Minibinder design against a Sulfurospirillum esterase

The target is an esterase, or possibly one domain of it, from an unclassified Sulfurospirillum. The site consists mostly of loops, with some helix and strand, and the binder is a 68-residue miniprotein. All structures and binding effects here are computed, not measured.

Target sequence: MIIYIHGFGGSGEGYKAKAFRNYFQSHNISFLAPSLSYIPELAINTLEELIANFKDVKFIGSSLGGYYALYLARKFCTKAIVINPGLYPYERLKSALGYYACNFYDESHFEWKKEHLEMLKLFDCHQVSNQTLFLLQKGDELLDYQDVYKKFQNPQILLEEGGSHSYEGIESKFELIKSFLFD

Starting binder: MKKYKRELAKIMRKFLAAIGLFVDFDDEDIKKVYKGMTKEQKEELKKEIRKFDKKNGLSGELYKLLKE

This is the structural model for those sequences.
């Protein structure tokens, strides 16, 4: 079972989530991409409820979803693929305070609050193992790929020149991702 | 064409982040993001796109990706 975790203001109906779903379903691998609350504690509670009801759960997380995947993979001792993660969201998302943001996939609006920033600190992961593979692109215009090297001792990384925050060409990594998660 | 979509998505992410709207979206979903922007945000985004066009010798290729 794979759970895909989208980033801040994202959706399980985004391009990457759909592309992963199609690929893994064509290989008879169960795949879920839940559309999560923007409230960190609610998002984590939803993911933990899913983990409790499925066997051998593995994670793929992007951006803020990568931050959540790191926490959950460590807590439940399972494999994770972490794509262009935000490792310090409690610092970076301060700029969203005081705004009514829009989720562009469902057209909802939400207010990002200081309490939500404090919730993020509860899920900060300081250690990784060889059960986590980071997929990073140097061309990420929002986040510094070097943060992975600075935060973690001996991280397992696939690093590419160019690209973007969304990770350009993710489909070319599908076989590698499957092999890492299930070998 | 794929490089124009990526460059436009980067412009859009940076623009939204600068006004406090840090949202995660895929390069392929830029039309949804644009559709959800206010008229004022769209006008300001167009200014950022024009700046990029000037610097890179483009004549509106990026903006065409938002038209439907």
């Amino acid at each position: 079972m794979i759970i895909y975790i989208h980033g801040f203001g994202g959706s399980g109906e985004g391009y990457k989530a759909k592309a992963f779903r199609n690929y893994f379903q064509s290989h008879n691998i169960s795949f879920l991409a839940p559309s999560l609350s923007y409230i960190p504690e609610l998002a984590i509670n939803t993911l933990e409820e899913l983990i409790a009801n499925f066997k051998d759960v593995k994670f793929i997380g992007s951006s803020l979803g990568g931050y959540y995947a790191l926490y959950l993979a460590r807590k439940f001792c399972t494999k994770a693929i972490v794509i262009n993660p935000g490792l310090y969201p409690y610092e970076r998302l301060k700029s969203a305070l005081g705004y009514y943001a829009c989720n562009f996939y469902d057209e909802s609006h939400f207010e990002w609050k200081k309490e939500h920033l404090e919730m993020l600190k509860l899920f900060d992961c300081h250690q990784v193992s060889n059960q986590t593979l980071f997929l990073l692109q140097k061309g990420d215009e929002l986040l510094d790929y070097q943060d992975v090297y600075k935060k973690f001792q001996n991280p397992q990384i696939l690093l590419e020149e160019g690209g973007s925050h969304s990770y350009e060409g993710i489909e070319s990594k599908f076989e590698l991702i499957k092999s890492f998660l299930f070998d | 064409m794929k490089k124009y979509k990526r460059e436009l998505a980067k412009i859009m992410r940076k623009f939204l982040a600068a006004i406090g709207l840090f949202v995660d979206f895929d390069d392929e979903d830029i039309k949804k993001v644009y559709k959800g922007m206010t008229k004022e945000q769209k006008e300001e985004l167009k200014k950022e796109i024009r700046k990029f066009d000037k610097k890179n010798g483009l004549s509106g290729e990026l903006y065409k990706l938002l038209k439907e």

At the outset, the binder's first helix sets R6, K10 and R13 against target loops bearing E141, S164 and E168. A binder loop follows, with D24 beside target G7 and F8, and D26 and D29 beside target Y15. The second helix rests on target F104 and Y105.

1. Incorporating V23A is predicted to boost affinity, and this candidate becomes the current lead. Alanine keeps the contact that valine makes from the binder loop to target F104. Binder K32 also reaches F104 and no longer sits near the like charge of target K18, so the smaller side chain may let the neighbourhood settle more comfortably.

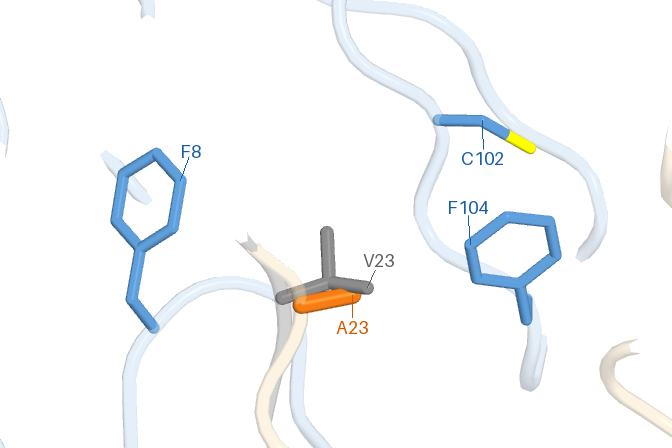
V23A beside target F8, C102 and F104, with the old side chain gray, the new one orange and target residues blue. Dashes in these pictures mark polar contacts in a single prediction; the text follows the consensus of the predictions, so the two can differ.

2. With E28R, the binder's modelled hold on the target is essentially unchanged, and the lead stands. Arginine still lies against target Y15 and adds a salt bridge to target E171, but its loop neighbour D26 loses its hydrogen bonds to the target's Y15 and K16 backbone and its salt bridge to K16. Gain and loss may cancel.

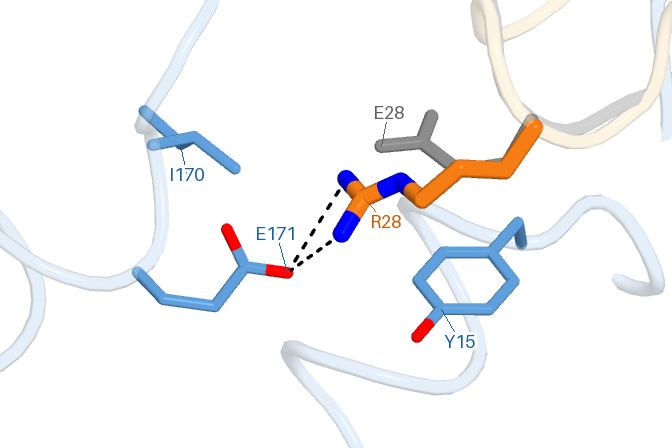
E28R with target Y15, I170 and E171.

3. If the binder acquires L21Q, the complex is expected to be more stable. Leucine at this loop position only grazes target Y100 and A101, whereas glutamine hydrogen-bonds to the Y100 backbone. An amide plausibly suits the available polar groups of this strand better than a hydrocarbon does. The swap joins V23A in the current lead.

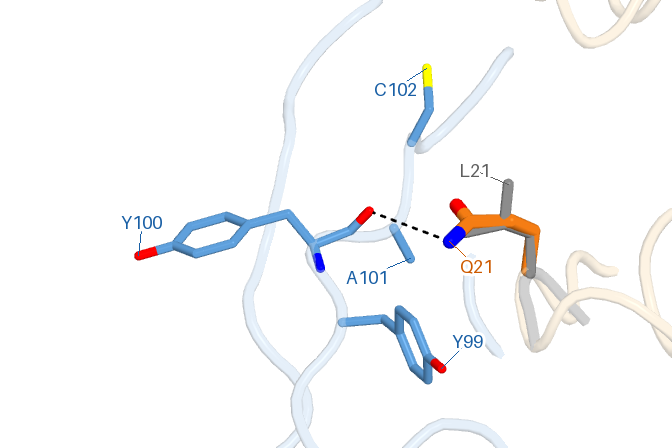
L21Q alongside target Y99, Y100, A101 and C102.

4. The K14I candidate, modelled with the target, seems no different as a binder and is not kept. Either side chain leans from the first helix onto target E141. Lysine makes no salt bridge there, which may be why its charge is dispensable.

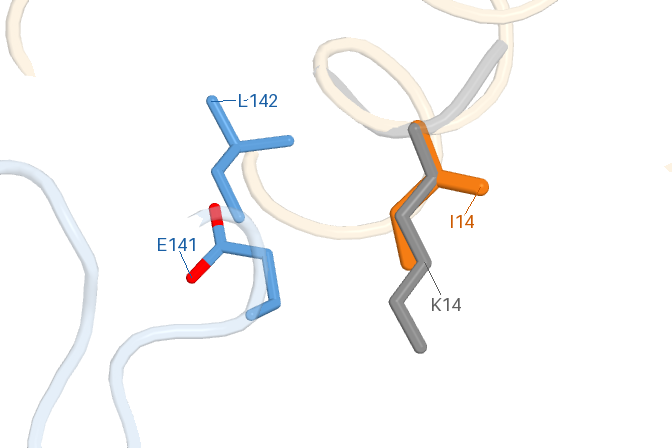
K14I near target E141 and L142.

5. Introduced into the binder loop, D29E leaves predicted affinity about the same. Glutamate preserves the hydrogen bonds to target Y105 and the Y15 backbone and adds contact with target G14 and Y15, while binder F25 loses Y105. Either length of acid apparently serves, and the lead keeps aspartate.

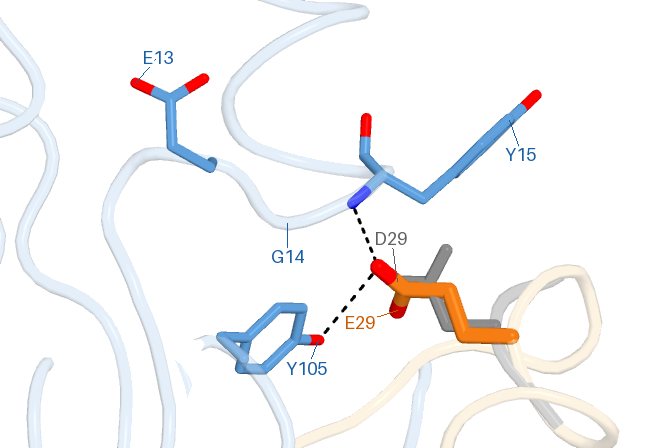
D29E among target E13, G14, Y15 and Y105.

6. Incorporating E28A is not expected to alter affinity appreciably, so the lead stays. Alanine touches target Y15 just as glutamate and arginine do, suggesting that this contact needs no particular charge. Hydrogen bonds from the binder's D26 backbone to target Y105 and from binder D27 to target S164 disappear at little apparent cost.

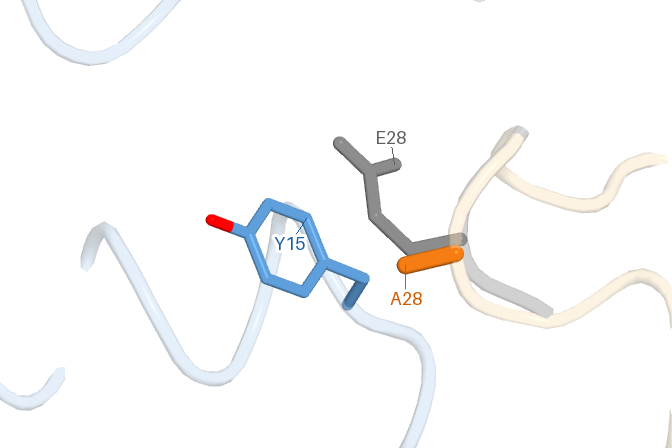
E28A next to target Y15.

7. With G36F, the computed hold on the target loosens, and the swap is dropped. Glycine in the second helix scarcely reaches target C102 and F104; phenylalanine lies against target F104 and E107, while binder K32 loses F104. The hydrogen bonds lost with E28A go here too, so they are unlikely to be the whole explanation. A nonpolar ring may be a poor neighbour for the E107 carboxylate.

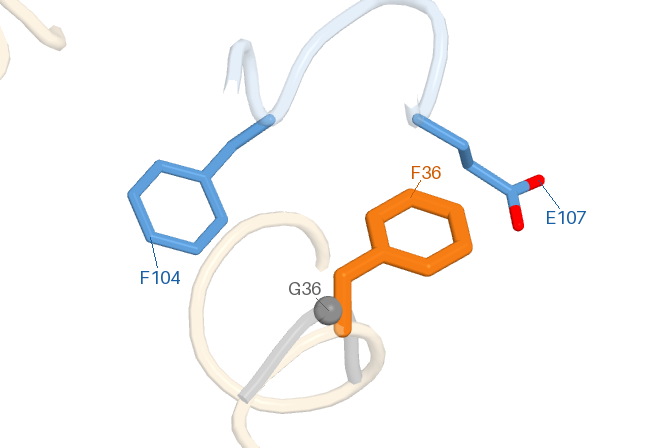
G36F with target F104 and E107.

8. Assuming the binder acquires R13L, A23I and V33I, the predicted complex is far less stable, and none is retained. Leucine stays against target L142 and H165 but gives up arginine's salt bridge to target E141 and hydrogen bond to target S166. Both isoleucines touch target F104, with I23 also reaching target G9. The lost polar contacts are a plausible cause, as is renewed bulk at binder position 23, but the effects cannot be separated.

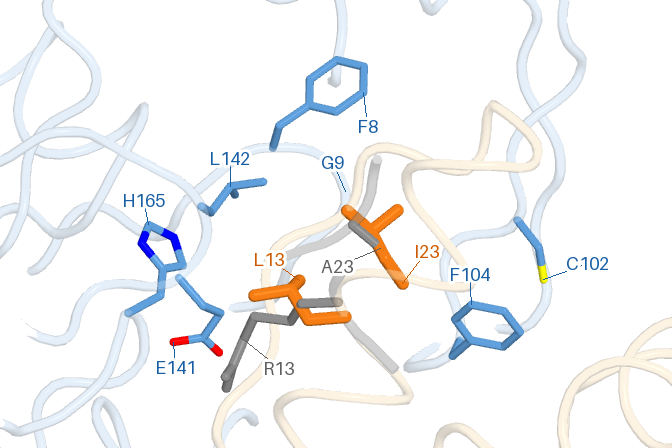
R13L and A23I with target F8, G9, F104, E141, L142 and H165.

9. The candidate carrying D26T, D27E and G36N is modelled as a much weaker binder and is set aside. Threonine still touches target Y15 but loses aspartate's bonds to the Y15 and K16 backbone and the K16 salt bridge. Binder E27 trades hydrogen bonds to target S164 and S166 for a place near negatively charged target E168. Binder N36 gains a hydrogen bond to the target's F104 backbone. The combined disturbance of the loop probably matters, since D26 loses similar bonds with E28R without a net penalty.

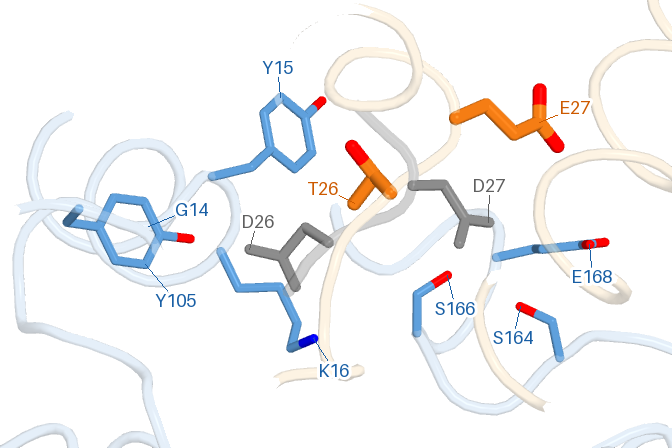
D26T and D27E with target Y15, K16, Y105, S164, S166 and E168.

10. Placed in the binder loop, D24E roughly conserves predicted affinity and is not adopted. Glutamate maintains the hydrogen bond to the target's G7 backbone and the main-chain pairing with target F8. Its extra reach adds a hydrogen bond to target S62 and contact with target S63, with no evident benefit.

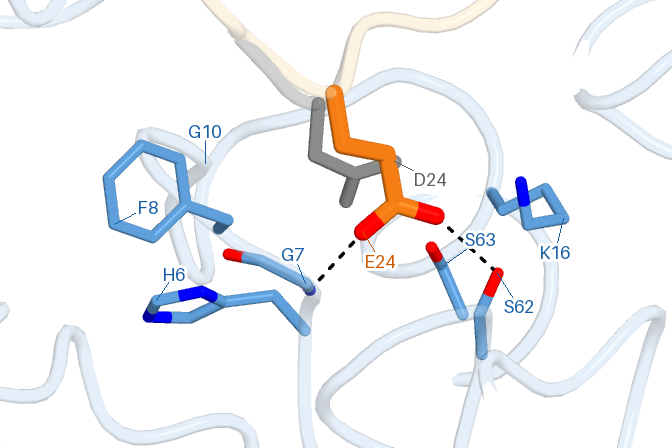
D24E among target G7, F8, S62 and S63.

11. Incorporating K14E, A23L and D27M is predicted to reduce affinity sharply, leaving the lead as it is. This binder cannot be placed reliably on the target, so its contacts offer no explanation. On chemistry alone, glutamate could repel target E141, leucine could crowd target F104, and methionine is ill suited to replace aspartate's hydrogen bonds to target S164 and S166.

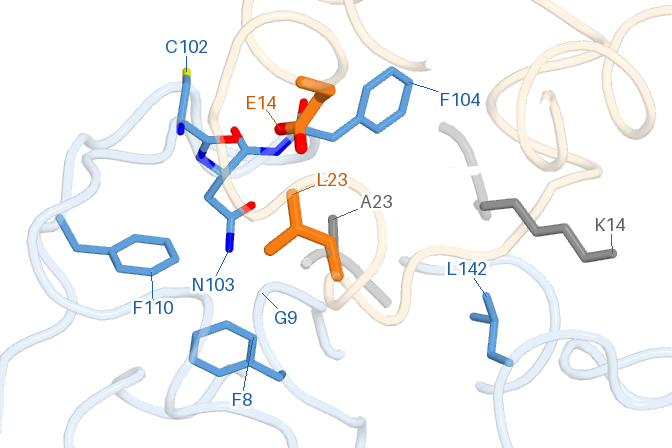
A23L and K14E with target F8, G9, C102, F104 and L142.

12. With Q21V, the modelled hold loosens, so glutamine stays. Valine touches target F104, but its side chain cannot hydrogen-bond to the target's Y100 backbone, and binder R13 also loses its bond to target S166. With both leucine and valine trailing glutamine, the polar link to the strand looks like the useful feature.

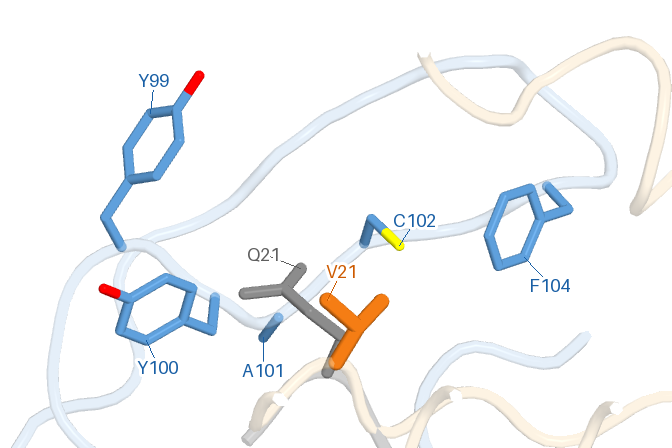
Q21V beside target Y100, A101, C102 and F104.

13. Should the binder acquire K10E, R13Y and F22I, the complex is expected to be far less stable, and the candidate is discarded. Glutamate loses lysine's hydrogen bonds to the backbone of target G139 and G163 and puts an acid beside target E141. Of arginine's target partners, tyrosine keeps only L142. Isoleucine retains target L93 but loses target F8, R92, S95 and A96. Stripping positive charge from the first helix probably hurts, though any of these swaps could contribute.

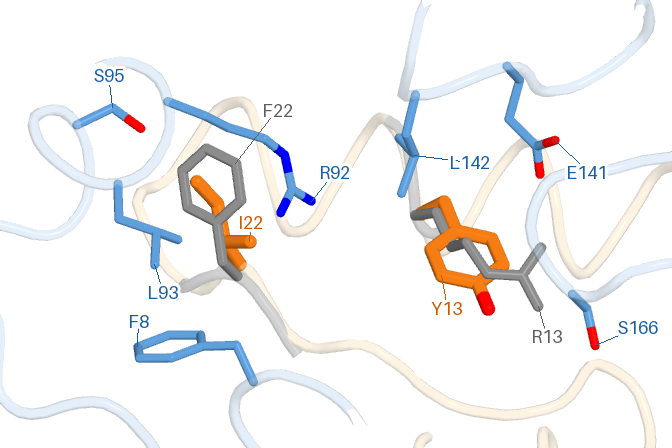
F22I and R13Y with target F8, R92, L93, E141 and L142.

14. The K10F candidate, modelled in the complex, appears to bind much more weakly and is not kept. The ring still meets target E141, but the hydrogen bonds to the target's G139 and G163 backbone vanish, along with contact to target S164 and binder R13's bond to target S166. This swap isolates K10 and suggests that its amino group anchors the helix by bridging carbonyls on neighbouring target loops.

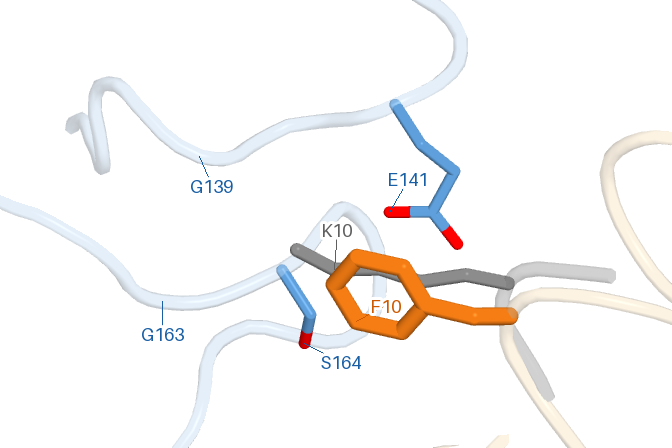
K10F among target G139, E141, G163 and S164.

15. Introduced together, F22P, K32M and G36R improve predicted affinity and enter the current lead. Proline keeps target F8 but leaves the helix around target R92 for target G9, A101, C102 and F110, and may stiffen the binder loop. Nearby, binder D24 exchanges its hydrogen bond to the target's G7 backbone for bonds to target S63 and the F8 backbone. Methionine preserves lysine's contacts with target F104 and Y105. Arginine hydrogen-bonds to their backbone and forms a salt bridge with target E107, which phenylalanine at this position cannot do. No single swap can be given the credit.

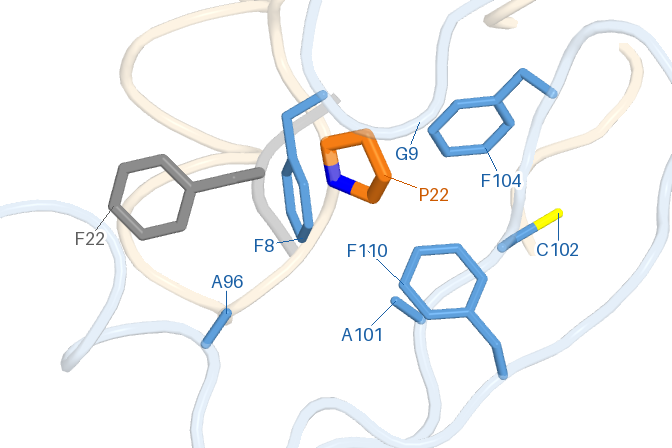
F22P with target F8, G9, A101, C102 and F110.

The best design carries V23A, L21Q, F22P, K32M and G36R. It is predicted to bind far better than the starting binder, with a confidently modelled interface.

Final binder: MKKYKRELAKIMRKFLAAIGQPADFDDEDIKMVYKRMTKEQKEELKKEIRKFDKKNGLSGELYKLLKE

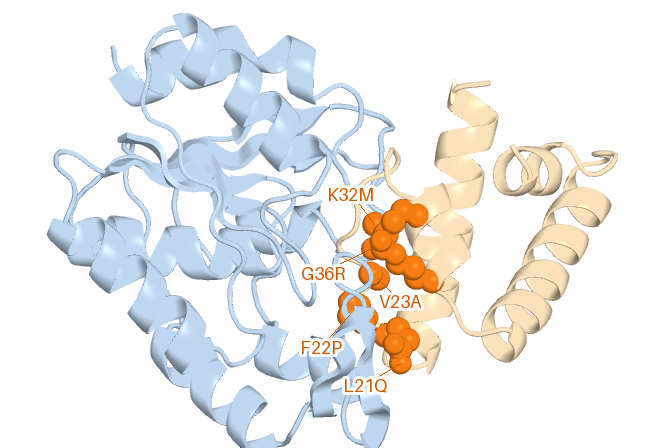
The whole final complex, with the target pale blue, the binder pale orange and side chains that differ from the start as orange spheres.

For this target, the predictions favor a binder that pairs polar side chains with target backbone. In the first helix they favor lysine at position 10, reaching target G139 and G163, and probably arginine at 13 against target E141. In the binder loop they favor glutamine at 21, which in the final model bonds to the backbone of target Y100 and C102, and a small residue at 23. Acids at binder positions 24, 26, 27 and 29 supply much of the remaining hydrogen bonding, with glutamate tolerated at 24 and 29. Proline at 22, methionine at 32 and arginine at 36 are favored as a set, covering the target's aromatic residues and E107.

Binder position 28 is permissive, and 14 accepts isoleucine. The predictions argue against phenylalanine at 10 or 36 and aliphatic residues at 21. Less directly, because those swaps come in groups, they also discourage removing the positive charge at 13 or altering the aspartates at 26 and 27.